# Changing a nanobody against a streptococcal YCII-related protein

The target is a YCII-related domain-containing protein from Streptococcus, and the sequence used may be one domain of it.

Target sequence: MNDNAKKMAEKPIETNAFLISTQLKNVEISPEILEKEYEVSNRWHEEGLIENLFARVENDALGGGILVMRVKTLEEAEARMSELPLAPYFEKIDYEAIDKIY

Starting nanobody (VHH): QVQLQESGGGLVQAGGSLRLSCKASGITLDDALMTWYRQAPGKERELVALIFRSLLKSTVDSVKGRFTISRDNVQNTVYLEMNNLKPEDTAVYYCNAEPPGSTPKYWGQGTQVTVSS

Structure prediction before any mutation:
Amino acid sequence: MNDNAKKMAEKPIETNAFLISTQLKNVEISPEILEKEYEVSNRWHEEGLIENLFARVENDALGGGILVMRVKTLEEAEARMSELPLAPYFEKIDYEAIDKIY
Amino acid sequence: QVQLQESGGGLVQAGGSLRLSCKASGITLDDALMTWYRQAPGKERELVALIFRSLLKSTVDSVKGRFTISRDNVQNTVYLEMNNLKPEDTAVYYCNAEPPGSTPKYWGQGTQVTVSS
């Protein structure tokens, strides 16, 4: 369990979404993994699990992602993120509980 | 309707180079995952390279350092630049587009690449 997950577990307030930021390891990722990642994220968007997916830019290259996930608990957010084909390639994942106003 | 048209294949000697093109109509390439596949006789179709948006490019290990995928959004065309070709690269090369949402994948008709020793 990372430090961000521990901090979120200490907050009893239930919110309606999480802002999730990822940072990728500095390694090459196979096209098979990227194809599967596209298909999972596309499906999540179609199902309404996520609202957005943004690519982070680091030194003119892909550095990670930023997304808003419609789940109520950190445990759900972590479980879903662990399903991603890119999960083994994340150097860091930051979770922030948020309430969507609009 | 979506159409993908490959071109640029042919016969080349080992060590040679070719540039394949995939011209699209009916979709904007930048919005879709664009992939090159190849299929040798008697084998299953295999992924070679993909490109999505500005940052997402990747090639399989067997062609790494030899093949480069790129895109020209003005011409709505994806390229596969193939250098230092080997006989094992002999195959029909196919362009594939996977748009966002529930839209089905689209395939081109393929272009033959033959590498002689």
């Amino acid at each position: 369990m990372n430090d961000n997950a521990k901090k979120m577990a200490e907050k009893p307030i239930e919110t309606n979404a999480f802002l999730i930021s990822t940072q990728l390891k500095n390694v090459e990722i196979s096209p098979e993994i990227l194809e599967k990642e596209y298909e999972v994220s596309n499906r999540w968007h179609e199902e309404g699990l996520i609202e957005n997916l943004f690519a982070r830019v680091e030194n003119d290259a892909l550095g990670g992602g930023i997304l808003v996930m419609r789940v109520k608990t950190l445990e759900e957010a972590e479980a879903r993120m662990s399903e991603l084909p890119l999960a083994p390639y994340f150097e860091k994942i930051d979770y922030e509980a948020i309430d969507k106003i609009y | 309707q979506v159409q993908l048209q490959e071109s640029g294949g042919g016969l080349v000697q080992a060590g040679g180079s070719l540039r394949l093109s995939c011209k699209a109509s009916g979709i904007t390439l930048d919005d879709a995952l664009m992939t090159w596949y190849r299929q040798a006789p008697g084998k299953e179709r295999e992924l070679v390279a993909l490109i999505f948006r500005s940052l997402l490019k990747s090639t399989v290990d067997s062609v790494k350092g030899r093949f480069t995928i790129s895109r020209d959004n003005v011409q709505n065309t994806v390229y596969l630049e193939m250098n230092n070709l080997k006989p094992e690269d002999t195959a029909v090369y196919y362009c594939n587009a996977e748009p966002p949402g529930s839209t089905p994948k689209y395939w081109g008709q393929g272009t033959q690449v033959t590498v002689s020793s």

The site is mainly a helical surface, with Pro31 and Leu34 toward one end, Tyr38 in the middle, and Asn42, Arg43 and His45 further along. Glu32, Glu35, Glu39 and Glu46 make it acidic. Nearby lie Glu28 in a loop and Ala55, Val57 and Leu62 in strands.

All structures and binding outcomes here are predictions, with no measured affinities behind them. Numbering runs sequentially along each chain rather than following an antibody scheme. Every change is in the nanobody, and each design is built from and compared with the current lead, initially the starting sequence.

## L33V/K105R

In CDR1, Leu33 rests against target Glu35 and Tyr38, while Lys105 in CDR3 forms a salt bridge with target Glu39. What do a shorter hydrophobe and a different positive group do?

Result: The modelled interaction stays about level, and the lead is unchanged. Val33 still reaches Tyr38 but not Glu35, and Arg105 pairs with Glu35 instead of Glu39. Preserving the aromatic contact and a charge pair may be enough.

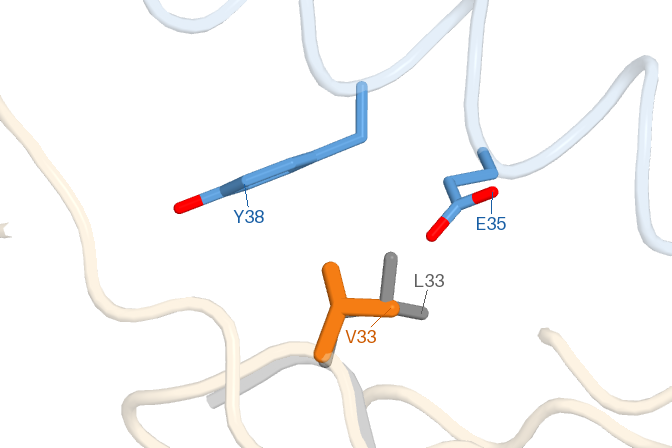
L33V beside target Glu35 and Tyr38, with the old side chain gray, the new one orange and target residues blue. In every panel, a dashed line is a polar contact in that particular model; only those that persist from model to model count as bonds in the text.

## D31N/S58V

Asp31 in CDR1 grazes target Tyr38. Ser58 in CDR2 touches target Pro31 and hydrogen-bonds to the Ile29 backbone. What follows from an amide at 31 and valine at 58?

Result: The modelled interaction gets weaker. Asn31 remains peripheral, and Val58 meets Pro31 and Leu34 without the hydrogen bond. Binder Leu50 loses target Leu34 and Glu35, while binder Asp61 nears the like-charged target Glu28. The branched valine may disturb nearby packing, though its effect is not isolated.

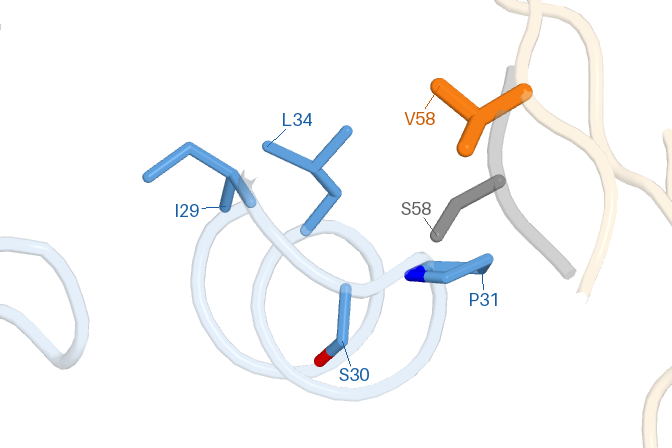
S58V with target Ile29, Ser30, Pro31 and Leu34.

## S58R/S102T

Ser58 contacts target Ile29 and Pro31, and Ser102 in CDR3 only brushes target Glu46. How do arginine and threonine fare in their places?

Result: The modelled interaction gets stronger, making this the current lead. Arg58 keeps the Pro31 contact without the Ile29 bond. Thr102 hydrogen-bonds to Glu46 and, through backbone, to target Asn42. Binder Pro99 and Gly101 add backbone bonds to Asn42 and His45, respectively. A better-seated CDR3 probably outweighs contacts lost elsewhere.

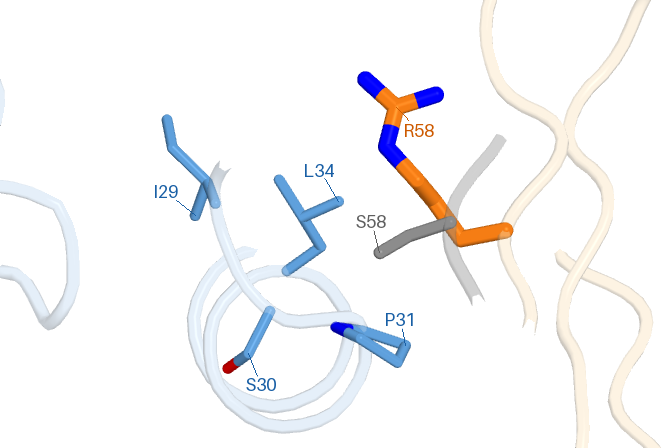
S58R with target Ile29, Ser30, Pro31 and Leu34.

## L33F/E98D

Leu33 lies against target Glu35 and Tyr38. Glu98 in CDR3 touches Tyr38 and makes a backbone hydrogen bond with it, but sits near the like charges of Glu35 and Glu39. What about a ring at 33 and a shorter acid at 98?

Result: The modelled interaction becomes much weaker, with no reliable placement of the nanobody. Phenylalanine may crowd the helix while aspartate retains the repulsion, but there are no dependable contacts to check.

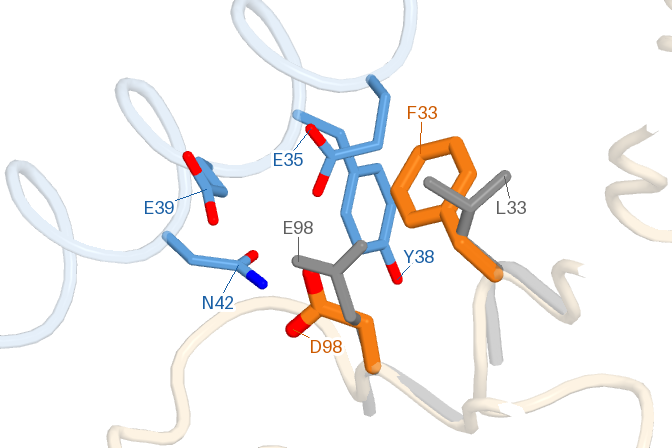
L33F/E98D laid onto the lead's pose, with target Glu35, Tyr38, Glu39 and Asn42.

## L33W/T103N

Leu33 meets target Glu35 and Tyr38, and Thr103 in CDR3 touches target Arg43 and hydrogen-bonds to Glu46. How does the design respond to tryptophan and asparagine?

Result: Here the modelled interaction weakens sharply, and the binding arrangement is uncertain. Tryptophan may be too bulky for a spot that takes leucine or valine, although Asn103 could also contribute.

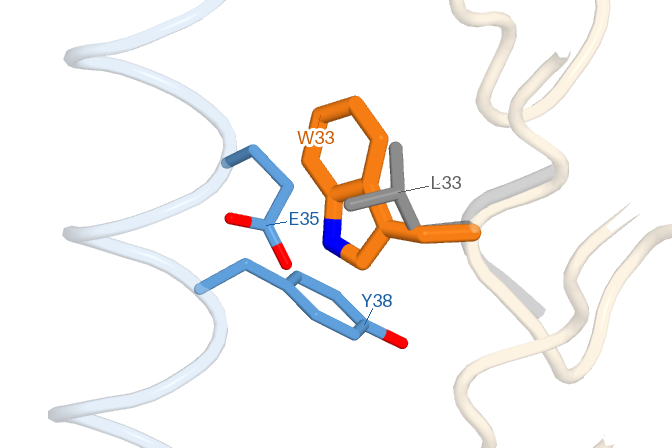
L33W laid onto the lead's pose, with target Glu35 and Tyr38.

## L50F/G101L

Leu50 in CDR2 sits against target Pro31, and Gly101 in CDR3 makes backbone hydrogen bonds with target Asn42 and His45. What happens when both grow?

Result: A far weaker modelled interaction follows, without a trustworthy structure for the complex. Added hydrophobic bulk could disrupt either patch, and the effects cannot be separated.

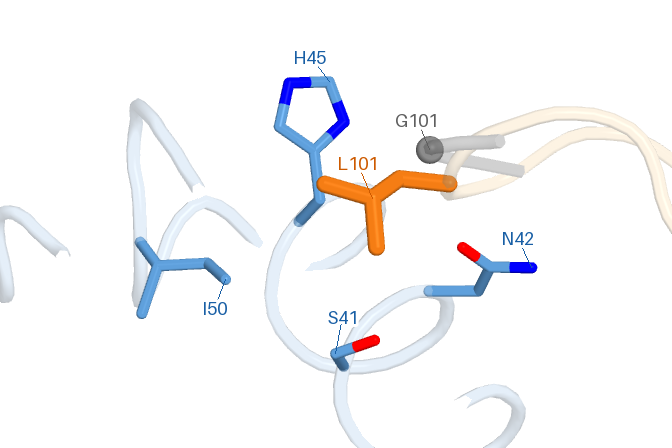
G101L laid onto the lead's pose, with target Ser41, Asn42, His45 and Ile50.

## T35H/T59R

Thr35 in CDR1 has no consistent target contact, and Thr59 in CDR2 just skims target Pro31. What do histidine and arginine bring?

Result: The modelled interaction gets much weaker, and the nanobody cannot be placed with confidence. The old contacts do not explain this; the larger side chains might disturb the nanobody's own shape.

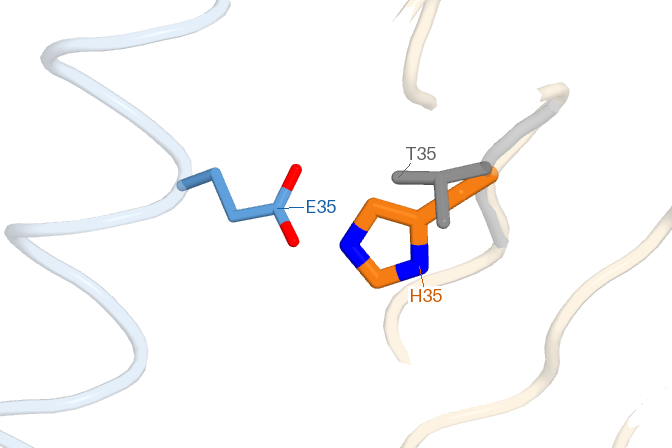
T35H with target Glu35.

## G101I/K105Q

Gly101 bonds through backbone to target Asn42 and His45, and Lys105 now forms salt bridges with target Glu35 and Glu39. What is the effect of a branched residue at 101 and a neutral one at 105?

Result: The pair leaves the modelled interaction far weaker. Ile101 touches His45 but keeps its backbone bond only with Asn42, and binder Thr102 loses its Glu46 bond. Gln105 hardly reaches the glutamates. Lost charge pairing and a shifted loop are both plausible causes.

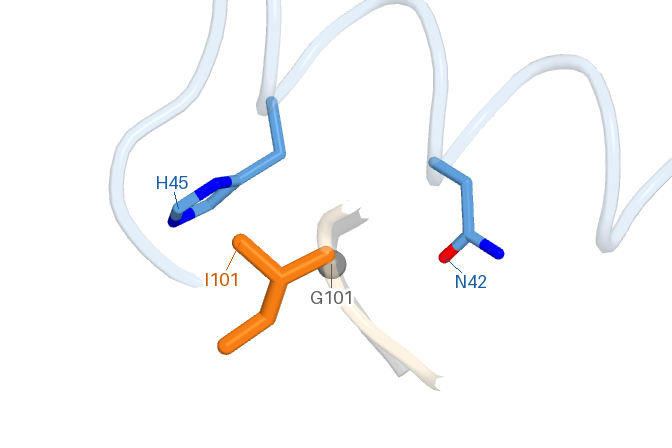
G101I with target Asn42 and His45.

## R58A/P100V

Arg58 touches target Pro31, while Pro100 in CDR3 has only glancing contact with target Tyr38 and Asn42. How do alanine and valine compare?

Result: The modelled interaction strengthens, and this design becomes the current lead. Ala58 retains Pro31, and binder Leu55 and Leu56 gain contact with target Ala55 and Leu34, respectively. Val100 nestles against Tyr38 and forms a backbone hydrogen bond with it. Replacing proline frees a backbone NH, which may help, though the smaller residue at 58 could share the credit.

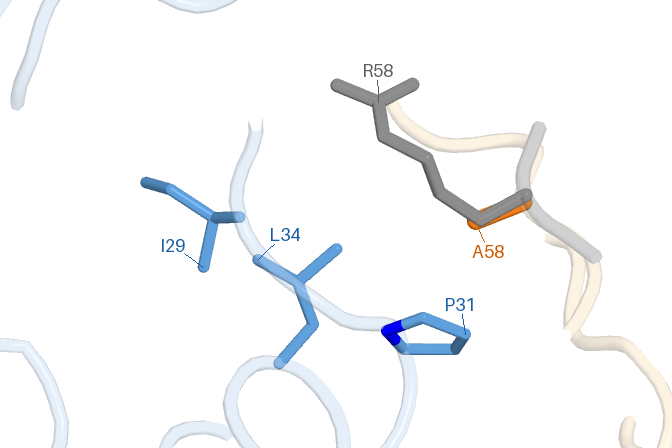
R58A with target Ile29, Pro31 and Leu34.

## D31S/L56Q

Asp31 skims target Tyr38, and Leu56 in CDR2 lies against target Leu34 and Leu62. What comes of serine and glutamine here?

Result: The modelled interaction is much weaker. Ser31 makes no lasting contact, Gln56 only brushes target Ala61 and Leu62, and binder Leu55 loses target Ala55 and Leu62. A polar amide probably suits this hydrophobic patch poorly.

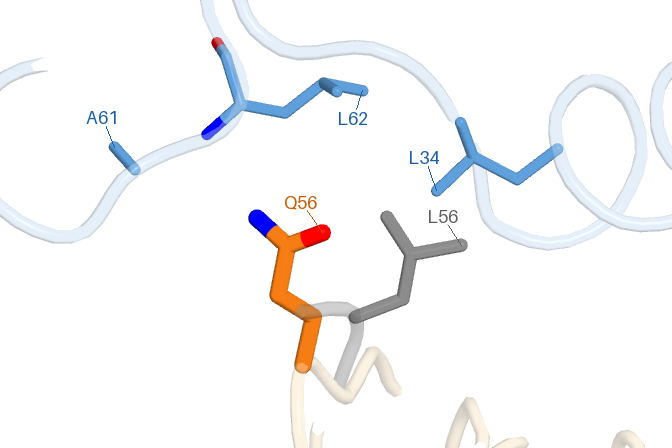
L56Q with target Leu34, Ala61 and Leu62.

## L33F/P99A

Leu33 touches target Glu35 and Tyr38, now with a backbone hydrogen bond to the latter. Pro99 in CDR3 bonds through backbone to target Asn42. What do phenylalanine and alanine do together?

Result: This combination weakens the modelled interaction. Phe33 keeps only its packing with Tyr38, Ala99 scarcely meets Asn42, and binder Lys105 loses its Glu35 salt bridge. Despite new contacts elsewhere, a bulkier residue 33 and a less rigid CDR3 may fit the helix less well.

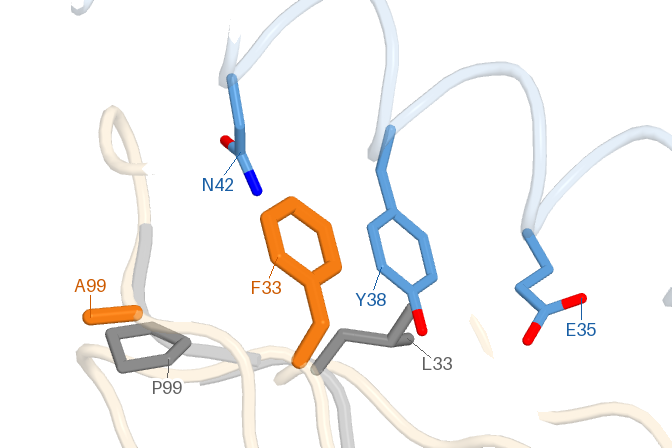
L33F/P99A with target Glu35, Tyr38 and Asn42.

## G101R/T103V

Gly101 has backbone bonds with target Asn42 and His45. Thr103 touches target Arg43 and hydrogen-bonds to Glu46. How do arginine and valine behave?

Result: Little changes in the modelled interaction, so the lead stays. Arg101 preserves the backbone bonds and leans against His45, showing that glycine is not essential. Val103 keeps threonine's shape and packing but lacks its hydroxyl; binder Thr102 regains a bond to Glu46, perhaps compensating.

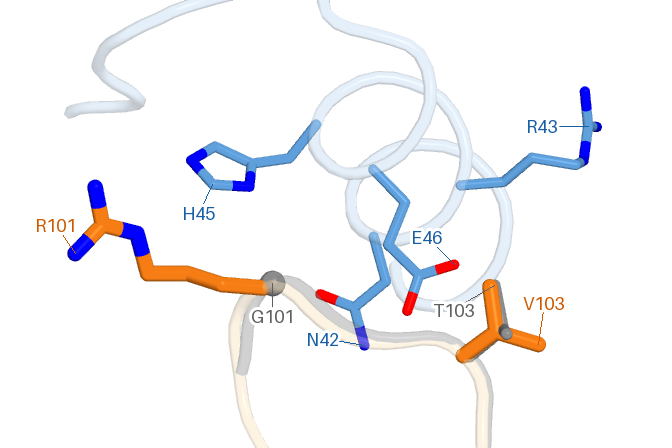
G101R/T103V with target Asn42, Arg43, His45 and Glu46.

## A32L/F52Y

Ala32 in CDR1 grazes target Tyr38, and Phe52 in CDR2 rests against the same residue. What follows from a larger side chain at 32 and an added hydroxyl at 52?

Result: The modelled interaction gets far weaker. Both new residues contact Tyr38 much as before. Binder Lys105 loses its salt bridge to target Glu35, but hydrogen bonds appear elsewhere, so the contacts leave the size of the drop unexplained.

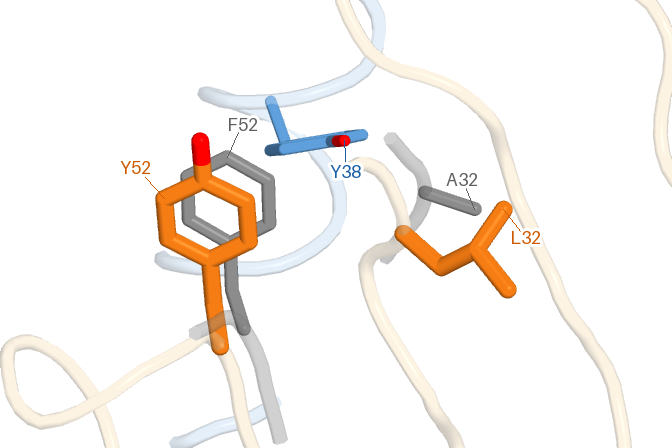
A32L/F52Y with target Tyr38.

## A32W/T103R

Ala32 sits at the edge of target Tyr38, while Thr103 touches target Arg43 and hydrogen-bonds to Glu46. What happens with tryptophan and arginine?

Result: There is a large weakening of the modelled interaction. Trp32 hardly engages Tyr38, and binder Leu33 loses target Glu35. Arg103 has only a backbone bond to Glu46, with neither a salt bridge nor the former packing. Bulk at 32 may distort CDR1, and 103 may need a threonine-like shape.

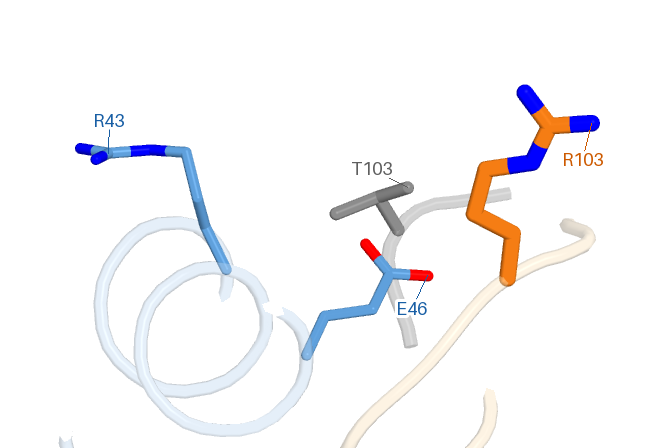
T103R with target Arg43 and Glu46.

## L56N/V100Y

Leu56 contacts target Leu34 and Leu62, and Val100 meets target Tyr38 through packing and a backbone bond. How do asparagine and tyrosine fare?

Result: The modelled interaction comes out much weaker. Asn56 keeps only faint contact with Leu62, echoing glutamine. Tyr100 touches Tyr38, but both it and binder Leu33 lack the earlier backbone bonds to that residue. Poorer fit at both patches is the likely cost.

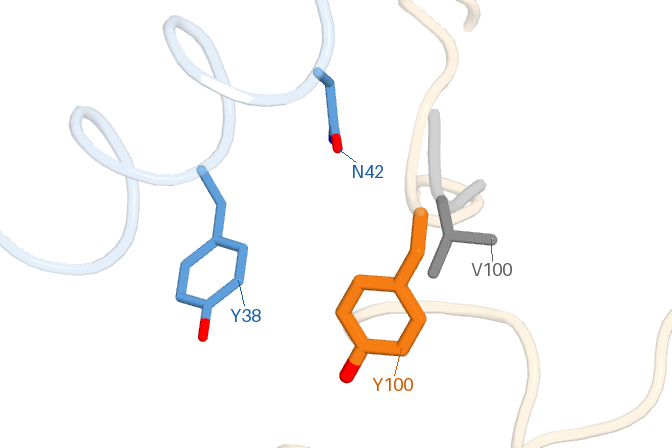
V100Y with target Tyr38 and Asn42.

## T59I/E98K

Thr59 brushes target Pro31. Glu98 touches and backbone-bonds to target Tyr38, close to the negative Glu35 and Glu39. What do isoleucine and a reversed charge do?

Result: A stronger modelled interaction makes this the current lead. Ile59 stays peripheral. Lys98 preserves the Tyr38 contacts and forms salt bridges with Glu35 and Glu39, taking over from binder Lys105. Binder Tyr37 and Thr102 regain hydrogen bonds to Glu35 and Glu46, respectively. Turning repulsion into attraction is the likeliest reason, though it is not tested alone.

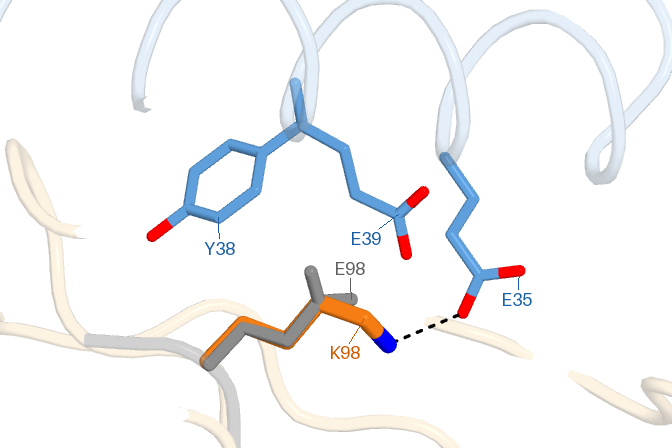
E98K with target Glu35, Tyr38 and Glu39.

## L55E/L56Y

In CDR2, Leu55 lies against target Ala55 and Leu62, and Leu56 now touches just Leu62. What about an acid and an aromatic residue in their places?

Result: The modelled interaction weakens greatly. Tyr56 contacts target Leu34 and Leu62 and hydrogen-bonds to the Leu34 backbone. Glu55, however, gives up the hydrophobic contacts and lands beside target Asp60. That loss and the like charges probably outweigh anything tyrosine adds.

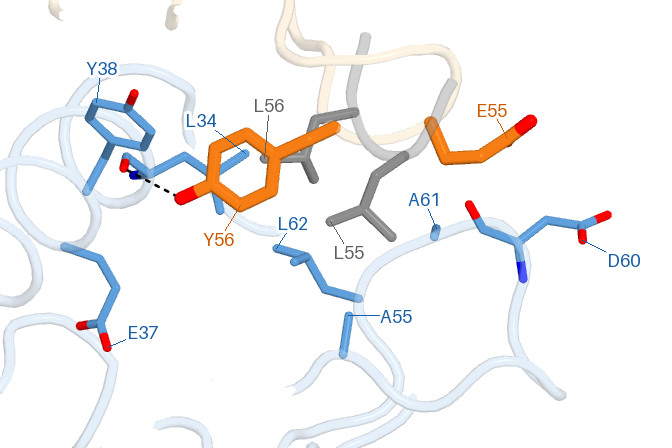
L55E/L56Y with target Leu34, Ala55, Asp60 and Leu62 among the surrounding residues.

## The resulting nanobody

The best design overall is the lead formed by T59I/E98K. It carries S58A/T59I/E98K/P100V/S102T relative to the start, and its modelled interaction is far stronger, with a confidently predicted interface.

Final sequence: QVQLQESGGGLVQAGGSLRLSCKASGITLDDALMTWYRQAPGKERELVALIFRSLLKAIVDSVKGRFTISRDNVQNTVYLEMNNLKPEDTAVYYCNAKPVGTTPKYWGQGTQVTVSS

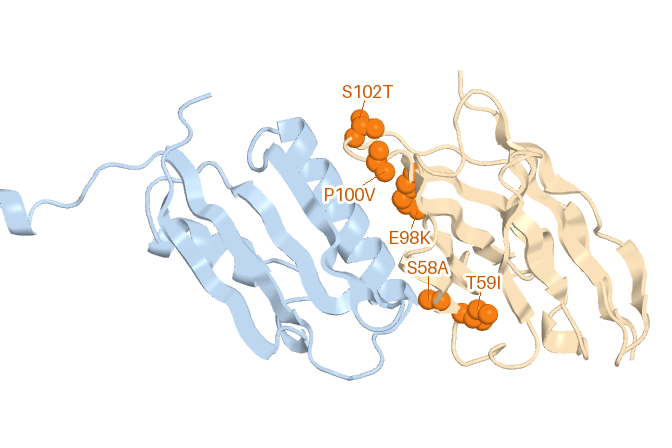
The whole final complex, with the target pale blue, the nanobody pale orange and side chains that differ from the start as orange spheres.

## What this target wants from a binder

The predictions favor a CDR3 that follows the target helix, making backbone hydrogen bonds with Tyr38, Asn42 and His45. On the binder, they favor lysine at 98 facing target Glu35 and Glu39, proline at 99, valine at 100, and threonines at 102 and 103 near target Glu46. Position 101 can hold glycine or arginine, the latter tried alongside Val103.

Hydrophobic contacts carry much of the rest. Binder Leu33 and Phe52 meet target Tyr38; Leu47, Leu50, Ala58 and Val60 surround target Pro31; and Leu55 and Leu56 cover target Leu62. In the framework, binder Tyr37 hydrogen-bonds to target Glu35 and Lys64 pairs with target Glu28.

The predictions argue against acids at binder 55 or 98, polar amides at 56, large rings at 33, added bulk at 32, and leucine or isoleucine at 101. Because the changes come in pairs, these single-position preferences remain inferences.